The starting design is a 120-residue nanobody (VHH) modelled against a Cyclobacteriaceae protein annotated as the ferredoxin subunit of a nitrite reductase or ring-hydroxylating dioxygenase.

Target sequence, possibly a single domain: MKEFTVGNSQDQVISLFPERVIKRVALGEKILGVMRVGMEFYAFENSCPHRGASLLQANINGQGEIICPLHQYRFDLKTGQVKAGYCRDLEVFPAILTEDGLKITVPDS

Starting nanobody: QVQLVESGGGVVQPGRSLRLSCAASGFISDDDVMGWYRQAPGKQRELVASIFDAFFVINYADSVKGRFTISRDNSKNTMYLQMNSLKPEDTAVYYCAKIDVETPDDKTYWGQGTQVTVSS

Predicted starting complex, target first:
């Protein structure tokens, strides 16, 4: 596991991530989708588990689920659990806002 | 379209230093991820260091951490890799890369590479 710090302060992080807008953040060899809702942050793999469609421009519904734009598969953003579709769960990553920035933990490899 | 040109490679003895430069001919913004990759003969290309100014993220491979330093000079549209305490294991072709994270396909632009050889 490797921890990355995004930004330098809580206020800076909030400004870097507009409410409900997916931003792509490169952390080592991985590019993740990162989105803020209030003071909560969600980090997830950039490709839909079903057929690899990009999630960069996916919609998020009122139940906190990301919707793959290709086949409308839905995944819970907190857990990655597939809620609609026949595929593996979406990989999600811990993202914790701290006074020193947003801490995101990614597996080594 | 951007073109990337590496320079600063060469042959040096172990323990010495080299500074690689990557000059870009097109626009490079803070939102672009810039990186140095290397490929030794018979090995896969690996990430050495990357810098993502928009989010204040710098990353190093474990094998170079503490010895190499990545930096950018936006006024010169140039990225650098300062390589100190060079080892024979650092021998490789070094590539500059720009990764466009604003598009769905993560298009990567590559330089042509510069050879670094560390031998006695």
């Amino acid at each position: 596991m490797k921890e990355f710090t995004v930004g330098n302060s809580q206020d800076q992080v909030i400004s870097l991530f507009p409410e409900r807008v997916i931003k792509r953040v490169a952390l080592g060899e991985k590019i993740l989708g990162v989105m803020r809702v209030g003071m909560e942050f969600y980090a997830f793999e950039n490709s839909c588990p079903h057929r690899g469609a990009s999630l960069l421009q996916a919609n998020i519904n009122g139940q906190g689920e990301i919707i793959c734009p290709l086949h409308q598969y839905r995944f819970d953003l907190k857990t990655g659990q597939v809620k609609a579709g026949y595929c593996r769960d979406l990989e999600v990553f811990p993202a914790i806002l701290t006074e020193d920035g947003l801490k995101i933990t990614v597996p080594d490899s | 379209q951007v073109q990337l040109v590496e320079s600063g490679g060469g042959v040096v003895q172990p323990g010495r230093s080299l500074r690689l430069s990557c000059a870009a001919s097109g626009f490079i913004s803070d939102d672009d991820v810039m990186g140095w990759y290397r490929q030794a003969p018979g090995k896969q290309r690996e990430l050495v260091a990357s810098i993502f100014d928009a989010f204040f993220v710098i990353n190093y491979a474990d094998s170079v951490k503490g010895r190499f330093t990545i930096s950018r000079d936006n006024s010169k549209n140039t990225m650098y890799l300062q390589m100190n305490s060079l080892k024979p294991e650092d021998t490789a072709v070094y590539y500059c890369a720009k990764i466009d994270v604003e598009t769905p396909d993560d298009k990567t632009y590559w330089g042509q590479g510069t050879q670094v050889t560390v031998s006695s």

Numbering runs sequentially along each chain, with no antibody scheme, and all mutations are in the binder. Every structure and outcome here is predicted, and none has been measured.

The binder's CDR2 covers a largely hydrophobic patch. F52 lies on target V25 and A26, while F55, F56 and V57 spread over the surface around target V6, L16, F17 and L27. Nearby, binder N59 and Y60 hydrogen-bond to target K2, framework L47 rests on target G28 and E29, and V33 of CDR1 touches target A26. In CDR3, V101 and T103 make backbone hydrogen bonds to target R24, and D106 forms a salt bridge with it.

The first candidate is S50G/V101T. S50 in CDR2 has no consistent target contact, while V101 lies against target I31 besides bonding to R24. The pair is expected to reduce affinity sharply, so the start remains the working design. No reliable bound arrangement emerges. Glycine may loosen CDR2, or threonine's hydroxyl may suit the nonpolar I31 poorly.

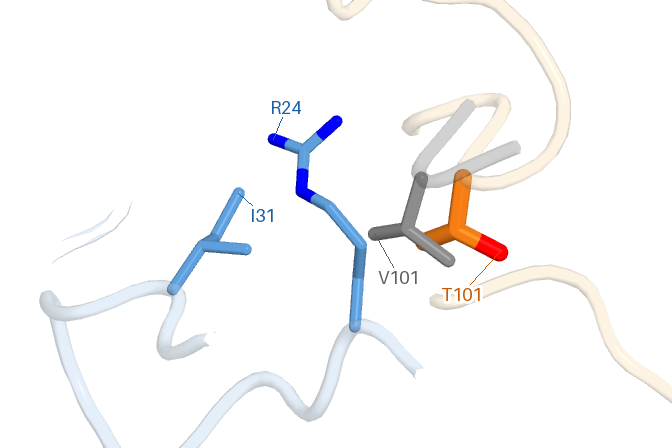
V101T beside target R24 and I31, with the old side chain gray, the new one orange and target residues blue. Dashes in these pictures mark polar contacts in a single prediction; the text counts only contacts that most of the models share.

T103F replaces the CDR3 threonine whose backbone bonds to target R24. It is expected to enhance affinity and joins the working design. F103 finds no lasting partner, and the binder also loses the V101 hydrogen bond and D106 salt bridge to R24, along with V33's contact with target A26. Framework Y37 gains a hydrogen bond to target E29, but the contacts do not readily explain the improvement.

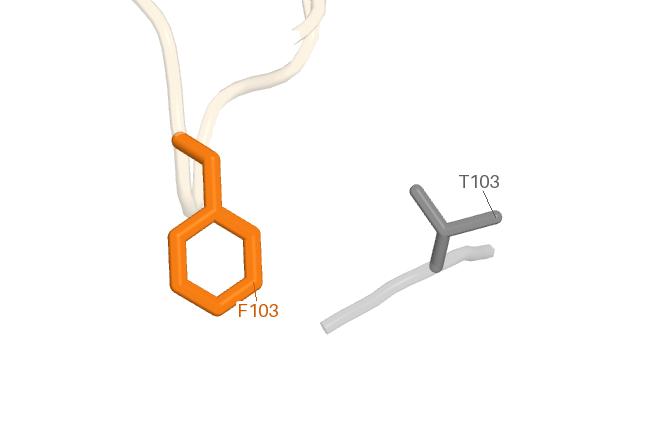
The T103F mutation in CDR3.

I99K/E102I changes two CDR3 residues: I99, with no regular target partner, and E102, which grazes target R24. This is expected to help, and both are carried forward. K99 packs against target I31, the I102 backbone bonds to R24, and binder V33 regains target A26. Lysine's long aliphatic stem can pack while its charge stays in water, which may contribute, although this candidate cannot separate the two mutations.

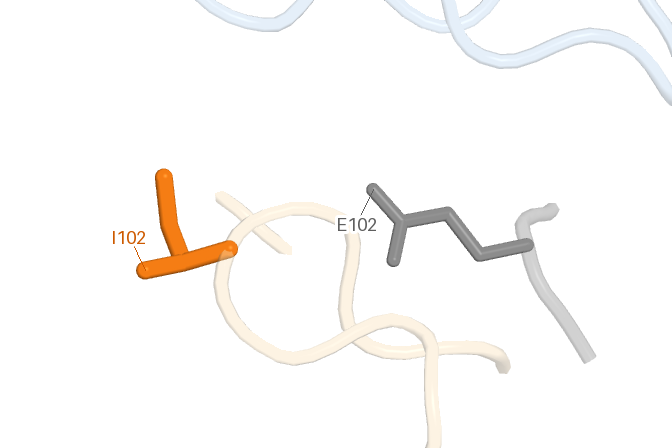
The E102I mutation in CDR3.

F55I/F56Q swaps the adjacent CDR2 aromatics. F55 contacts target V6, L16, F17, K23 and V25 and shares a main-chain hydrogen bond with G7, while F56 covers target G7, Q12 and L16. The change is expected to hurt badly and is dropped. The nanobody cannot be placed with confidence, plausibly because a smaller aliphatic group and a polar amide cover this greasy surface less well than the rings.

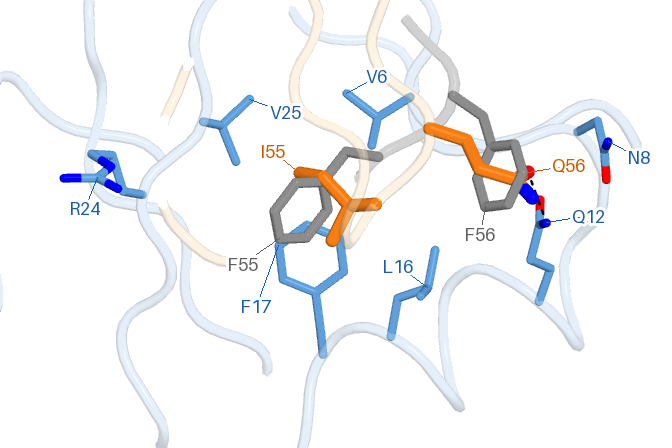
F55I and F56Q among target V6, Q12, L16, F17 and V25.

S50I alters a serine that only brushes target G28 in the working design. It is expected to reduce affinity greatly, so serine stays. There is no dependable complex to inspect, but a branched hydrophobic side chain may crowd the target's G28–E29 loop or remove a hydroxyl that supports CDR2.

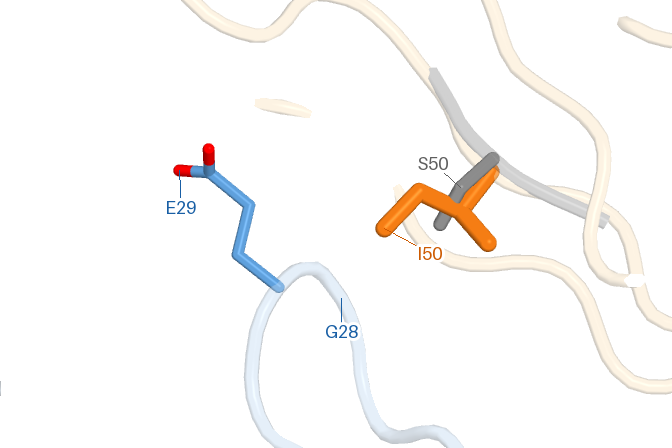
S50I next to target G28 and E29.

In F55G/V101I, the residues replaced are the ring spanning target V6, L16, F17, K23 and V25 and the valine now resting on target R24 and I31. The combination is expected to hurt severely and is set aside. No convincing docking results. Glycine removes the whole side chain from a hydrophobic site, a likely cost, though the bulkier I101 could share the blame.

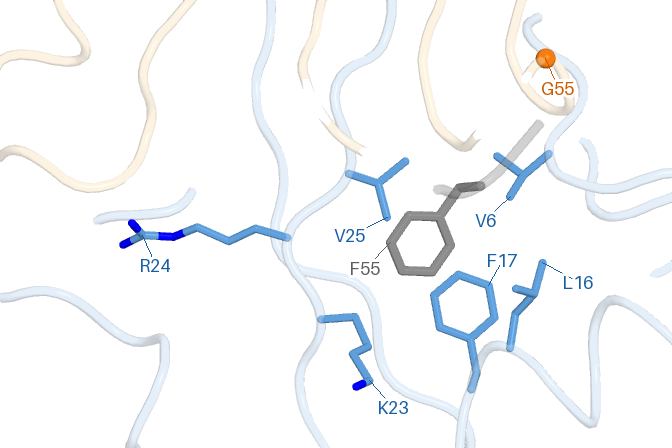
F55G with target V6, L16, F17, K23 and V25.

D31N/F103T neutralizes a CDR1 aspartate and restores the original threonine in CDR3. Neither outgoing residue holds a target contact. The pair is expected to enhance affinity, and this becomes the working design. N31 stays out of contact, while the T103 backbone again bonds to target R24. Since the opposite swap at 103 was favored earlier, either the preference depends on the neighboring K99 and I102, or D31N supplies the gain indirectly.

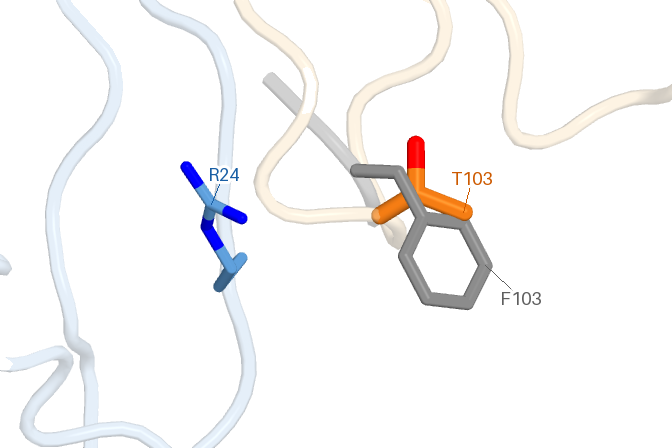
F103T beside target R24.

F52Y/T103S adds a hydroxyl to the ring on target V25 and A26 and takes a methyl from the threonine bonded to target R24. It is expected to reduce affinity and is not kept. Y52 retains the packing and adds a hydrogen bond to the R24 backbone, and binder V101 picks up target A26, but S103 hardly reaches R24. The new bond may not repay the cost of desolvating a hydroxyl, or serine may hold the loop less well.

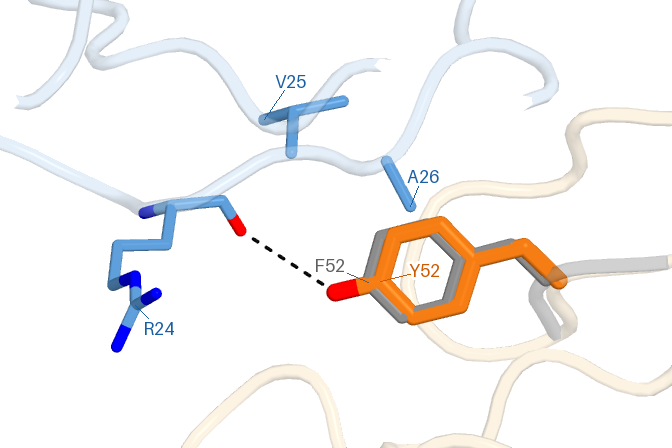
F52Y against target R24, V25 and A26.

V57Y changes the CDR2 valine seated against target V6 and L27. This is expected to hurt a great deal, and valine is retained. The prediction settles on no trustworthy binding mode. A space that fits valine between two aliphatic side chains probably cannot take a phenol ring.

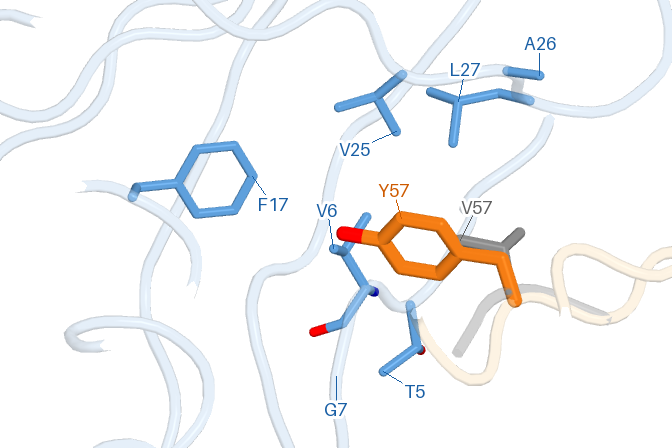
V57Y with target V6, F17, V25 and L27.

S50G/F52W trims the serine at the edge of target G28 and enlarges the aromatic on target V25 and A26. Together they are expected to reduce affinity steeply, leaving the working design as it is. The modelled placement is unreliable. Any room freed by glycine apparently fails to make up for the larger indole, or the glycine is itself harmful.

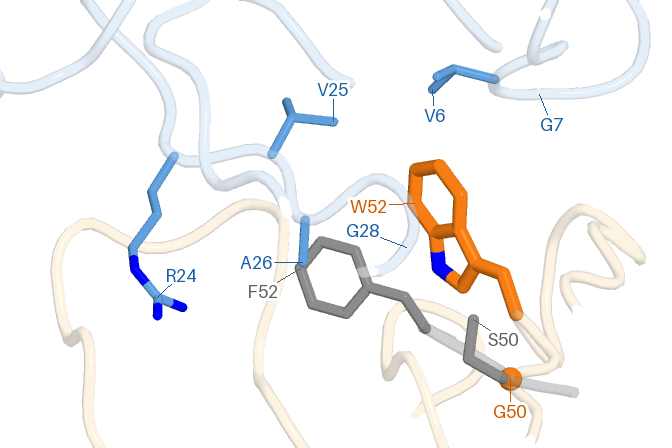
F52W and S50G near target R24, V25, A26 and G28.

I102E returns glutamate to a position whose backbone bonds to target R24. Affinity is expected to stay about the same, and the working design keeps isoleucine. E102 makes only glancing contact with R24, and binder Y37 stops packing against target E29. Those contacts seem to matter little, which suggests that I99K drove the earlier I99K/E102I gain, although the background has changed since.

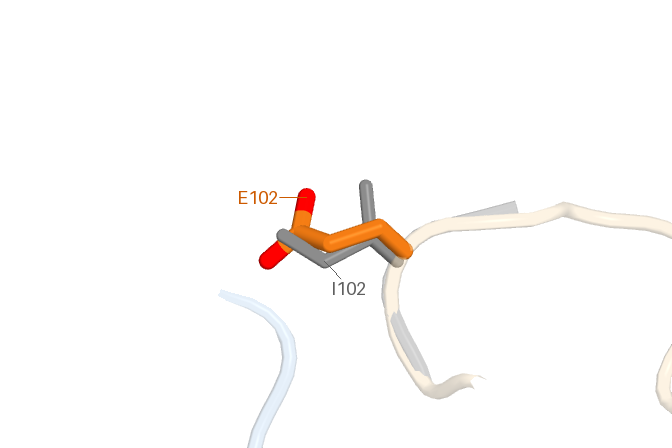
The I102E mutation in CDR3.

F56L/V57I makes two hydrophobic swaps, at the ring on target G7, Q12 and L16 and at the valine on target V6 and L27. The candidate is expected to hurt heavily and is discarded. It yields no well-defined complex, so shape probably matters here as well as hydrophobicity. Leucine lacks the flat ring and isoleucine adds bulk, and either could be responsible.

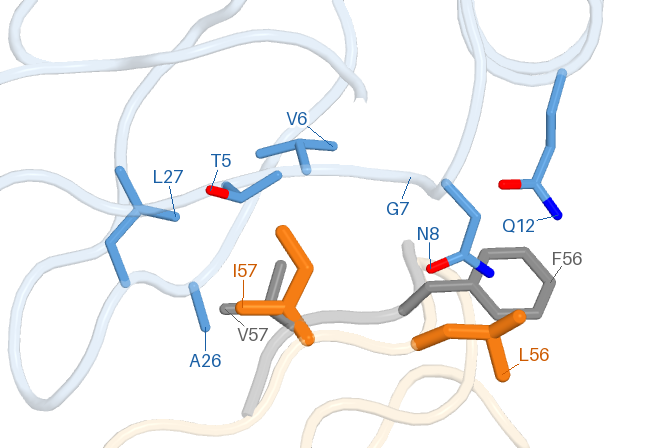
V57I and F56L with target V6, G7, Q12 and L27.

P104V replaces a CDR3 proline that just skims target R24. It is expected to reduce affinity sharply, so proline remains. The bound position becomes uncertain, which so slight a contact cannot explain. Proline restricts the backbone and may hold the preceding residues in a shape that can receive R24.

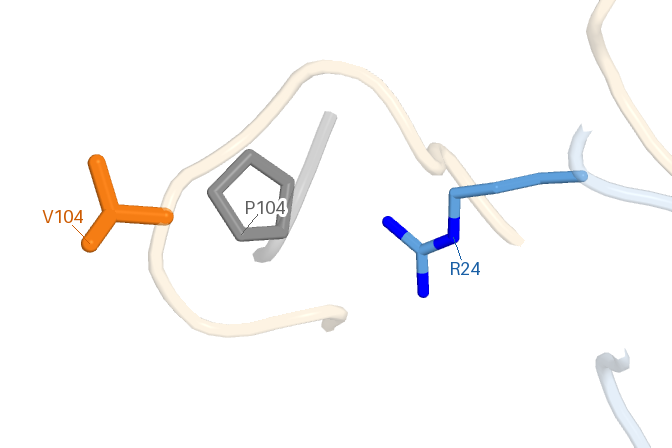
P104V beside target R24.

S50G/F55A shortens both the serine bordering target G28 and the phenylalanine on target V6, L16, F17, K23 and V25. This is expected to hurt greatly and goes no further. No credible pose is found. A methyl group probably leaves most of that patch uncovered, though S50G again confounds the reading.

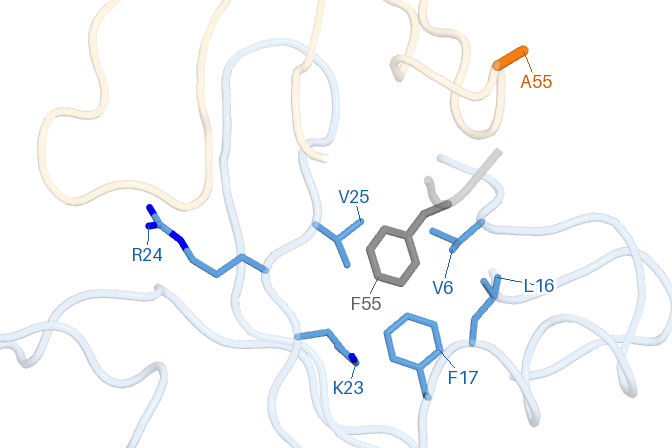
F55A facing target V6, L16, F17, K23 and V25.

S50R/N59P changes the same serine near target G28 together with N59, which hydrogen-bonds to target K2 and leans on F4. The pair is expected to reduce affinity drastically and is rejected. Without a secure placement, the reason is an inference: proline cannot replace the amide's hydrogen bond and may distort the strand, while arginine may be too large for position 50.

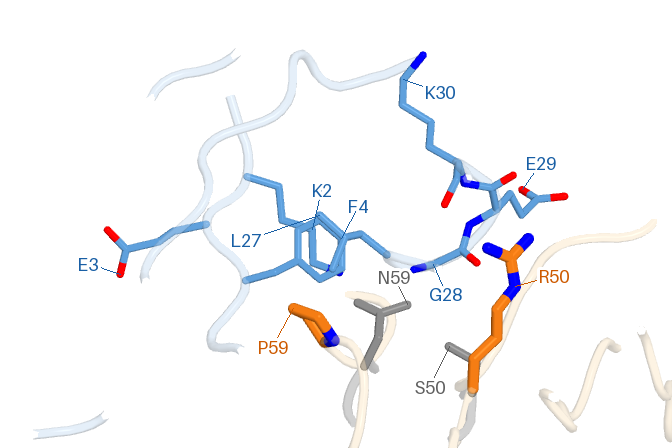
N59P and S50R with target K2, F4, G28 and E29.

V33T/N59E puts a hydroxyl where valine touches target A26 and an acid where asparagine meets target K2 and F4. It is expected to hurt severely, and neither mutation is adopted. The nanobody shifts, and T33 hydrogen-bonds to target K23. E59 has no stable partner, binder Y60 loses its bond to K2, and binder L47 leaves target G28. A salt bridge to K2 looks plausible on paper, yet one or both mutations seem to unseat this edge of the interface.

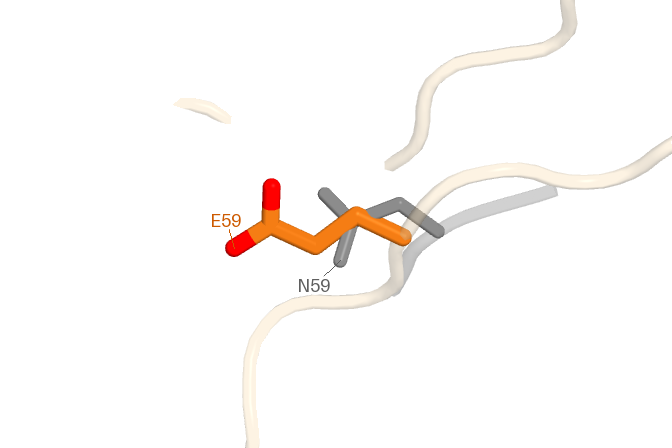
The N59E mutation in CDR2.

F52A/P104R removes the ring from target V25 and A26 and the proline from the fringe of target R24. The result is expected to reduce affinity by a wide margin, and the working design stands. No clear binding geometry appears. Lost packing, a looser CDR3 and a positive charge near R24 could each contribute.

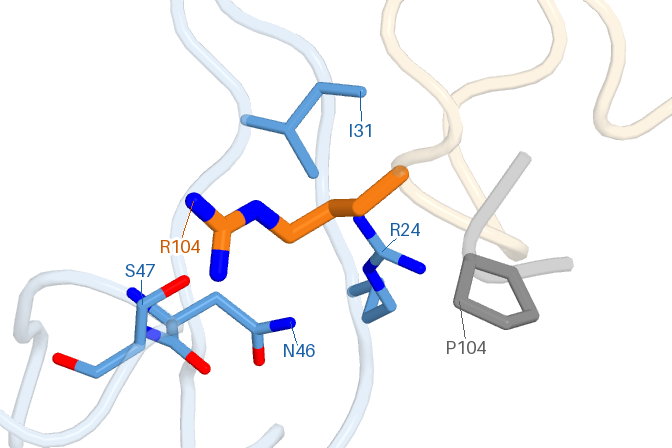
P104R with target R24, I31, N46 and S47.

S50A/F52R takes the hydroxyl off the serine beside target G28 and substitutes arginine for the ring on target V25 and A26. This is expected to hurt badly and is not carried forward. The complex is too uncertain to read, but those small nonpolar target residues would offer a charged group little compensation for leaving water.

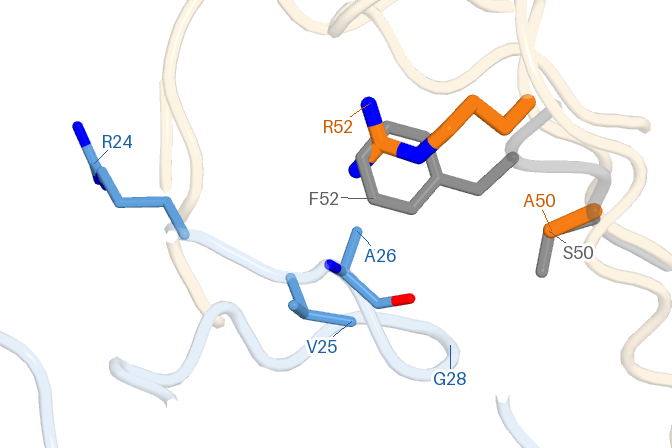
F52R and S50A near target R24, V25, A26 and G28.

F52D/I102E introduces acids at the ring on target V25 and A26 and at the residue backbone-bonded to target R24. It is expected to reduce affinity greatly and is passed over. D52 touches A26 and bonds to its backbone but gives up V25, while E102 only grazes target L56. On the binder, Y37 loses target E29, V101 stops packing on R24, N59 gains target G28, and K65 comes near the like-charged target K2. Because I102E alone was about neutral, F52D is the likely cause, with a hydrogen bond proving a poor trade for hydrophobic cover.

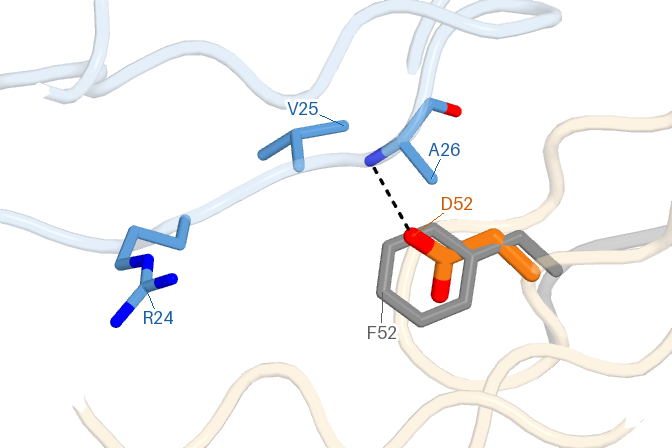
F52D against target R24, V25 and A26.

The best design overall is the start plus D31N/I99K/E102I, with threonine back at 103. That combination is expected to enhance affinity greatly over the start, and its interface is predicted with confidence.

Final sequence: QVQLVESGGGVVQPGRSLRLSCAASGFISDNDVMGWYRQAPGKQRELVASIFDAFFVINYADSVKGRFTISRDNSKNTMYLQMNSLKPEDTAVYYCAKKDVITPDDKTYWGQGTQVTVSS

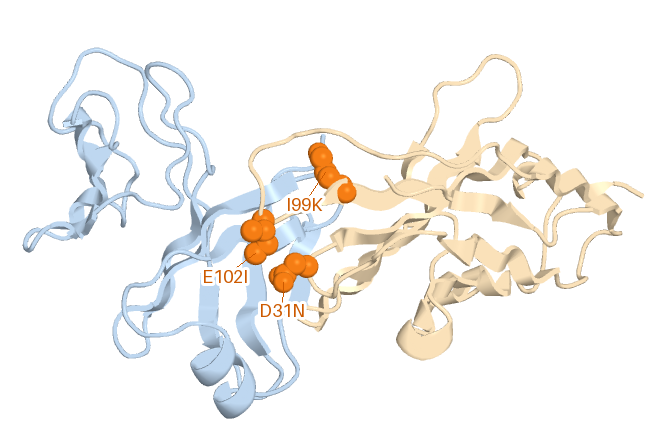
The whole final complex, with the target pale blue, the binder pale orange and side chains that differ from the start as orange spheres.

Against this target, the predictions favor a closely fitted hydrophobic CDR2: phenylalanine at 52 over target V25 and A26, phenylalanines at 55 and 56 around target L16, and a compact valine at 57 against target V6 and L27. The evidence for the rings comes from paired mutations, so their individual shares are uncertain. Around that core, the favored binder keeps a small serine at 50, valine at 33 on target A26, N59 and the Y60 backbone bonded to target K2, and Y37 and L47 on the target's G28–E29 loop.

In CDR3, the predictions favor offering the backbone of residues 101 to 103 to target R24, with proline at 104 and with K99 and V101 against target I31. Position 102 accepts either isoleucine or glutamate. They disfavor bulk at 50 or 57, loss of the proline, and combinations that shrink the CDR2 rings, enlarge or charge position 52, or replace N59. An extra hydrogen bond is not expected to help if it costs the nonpolar fit of CDR2.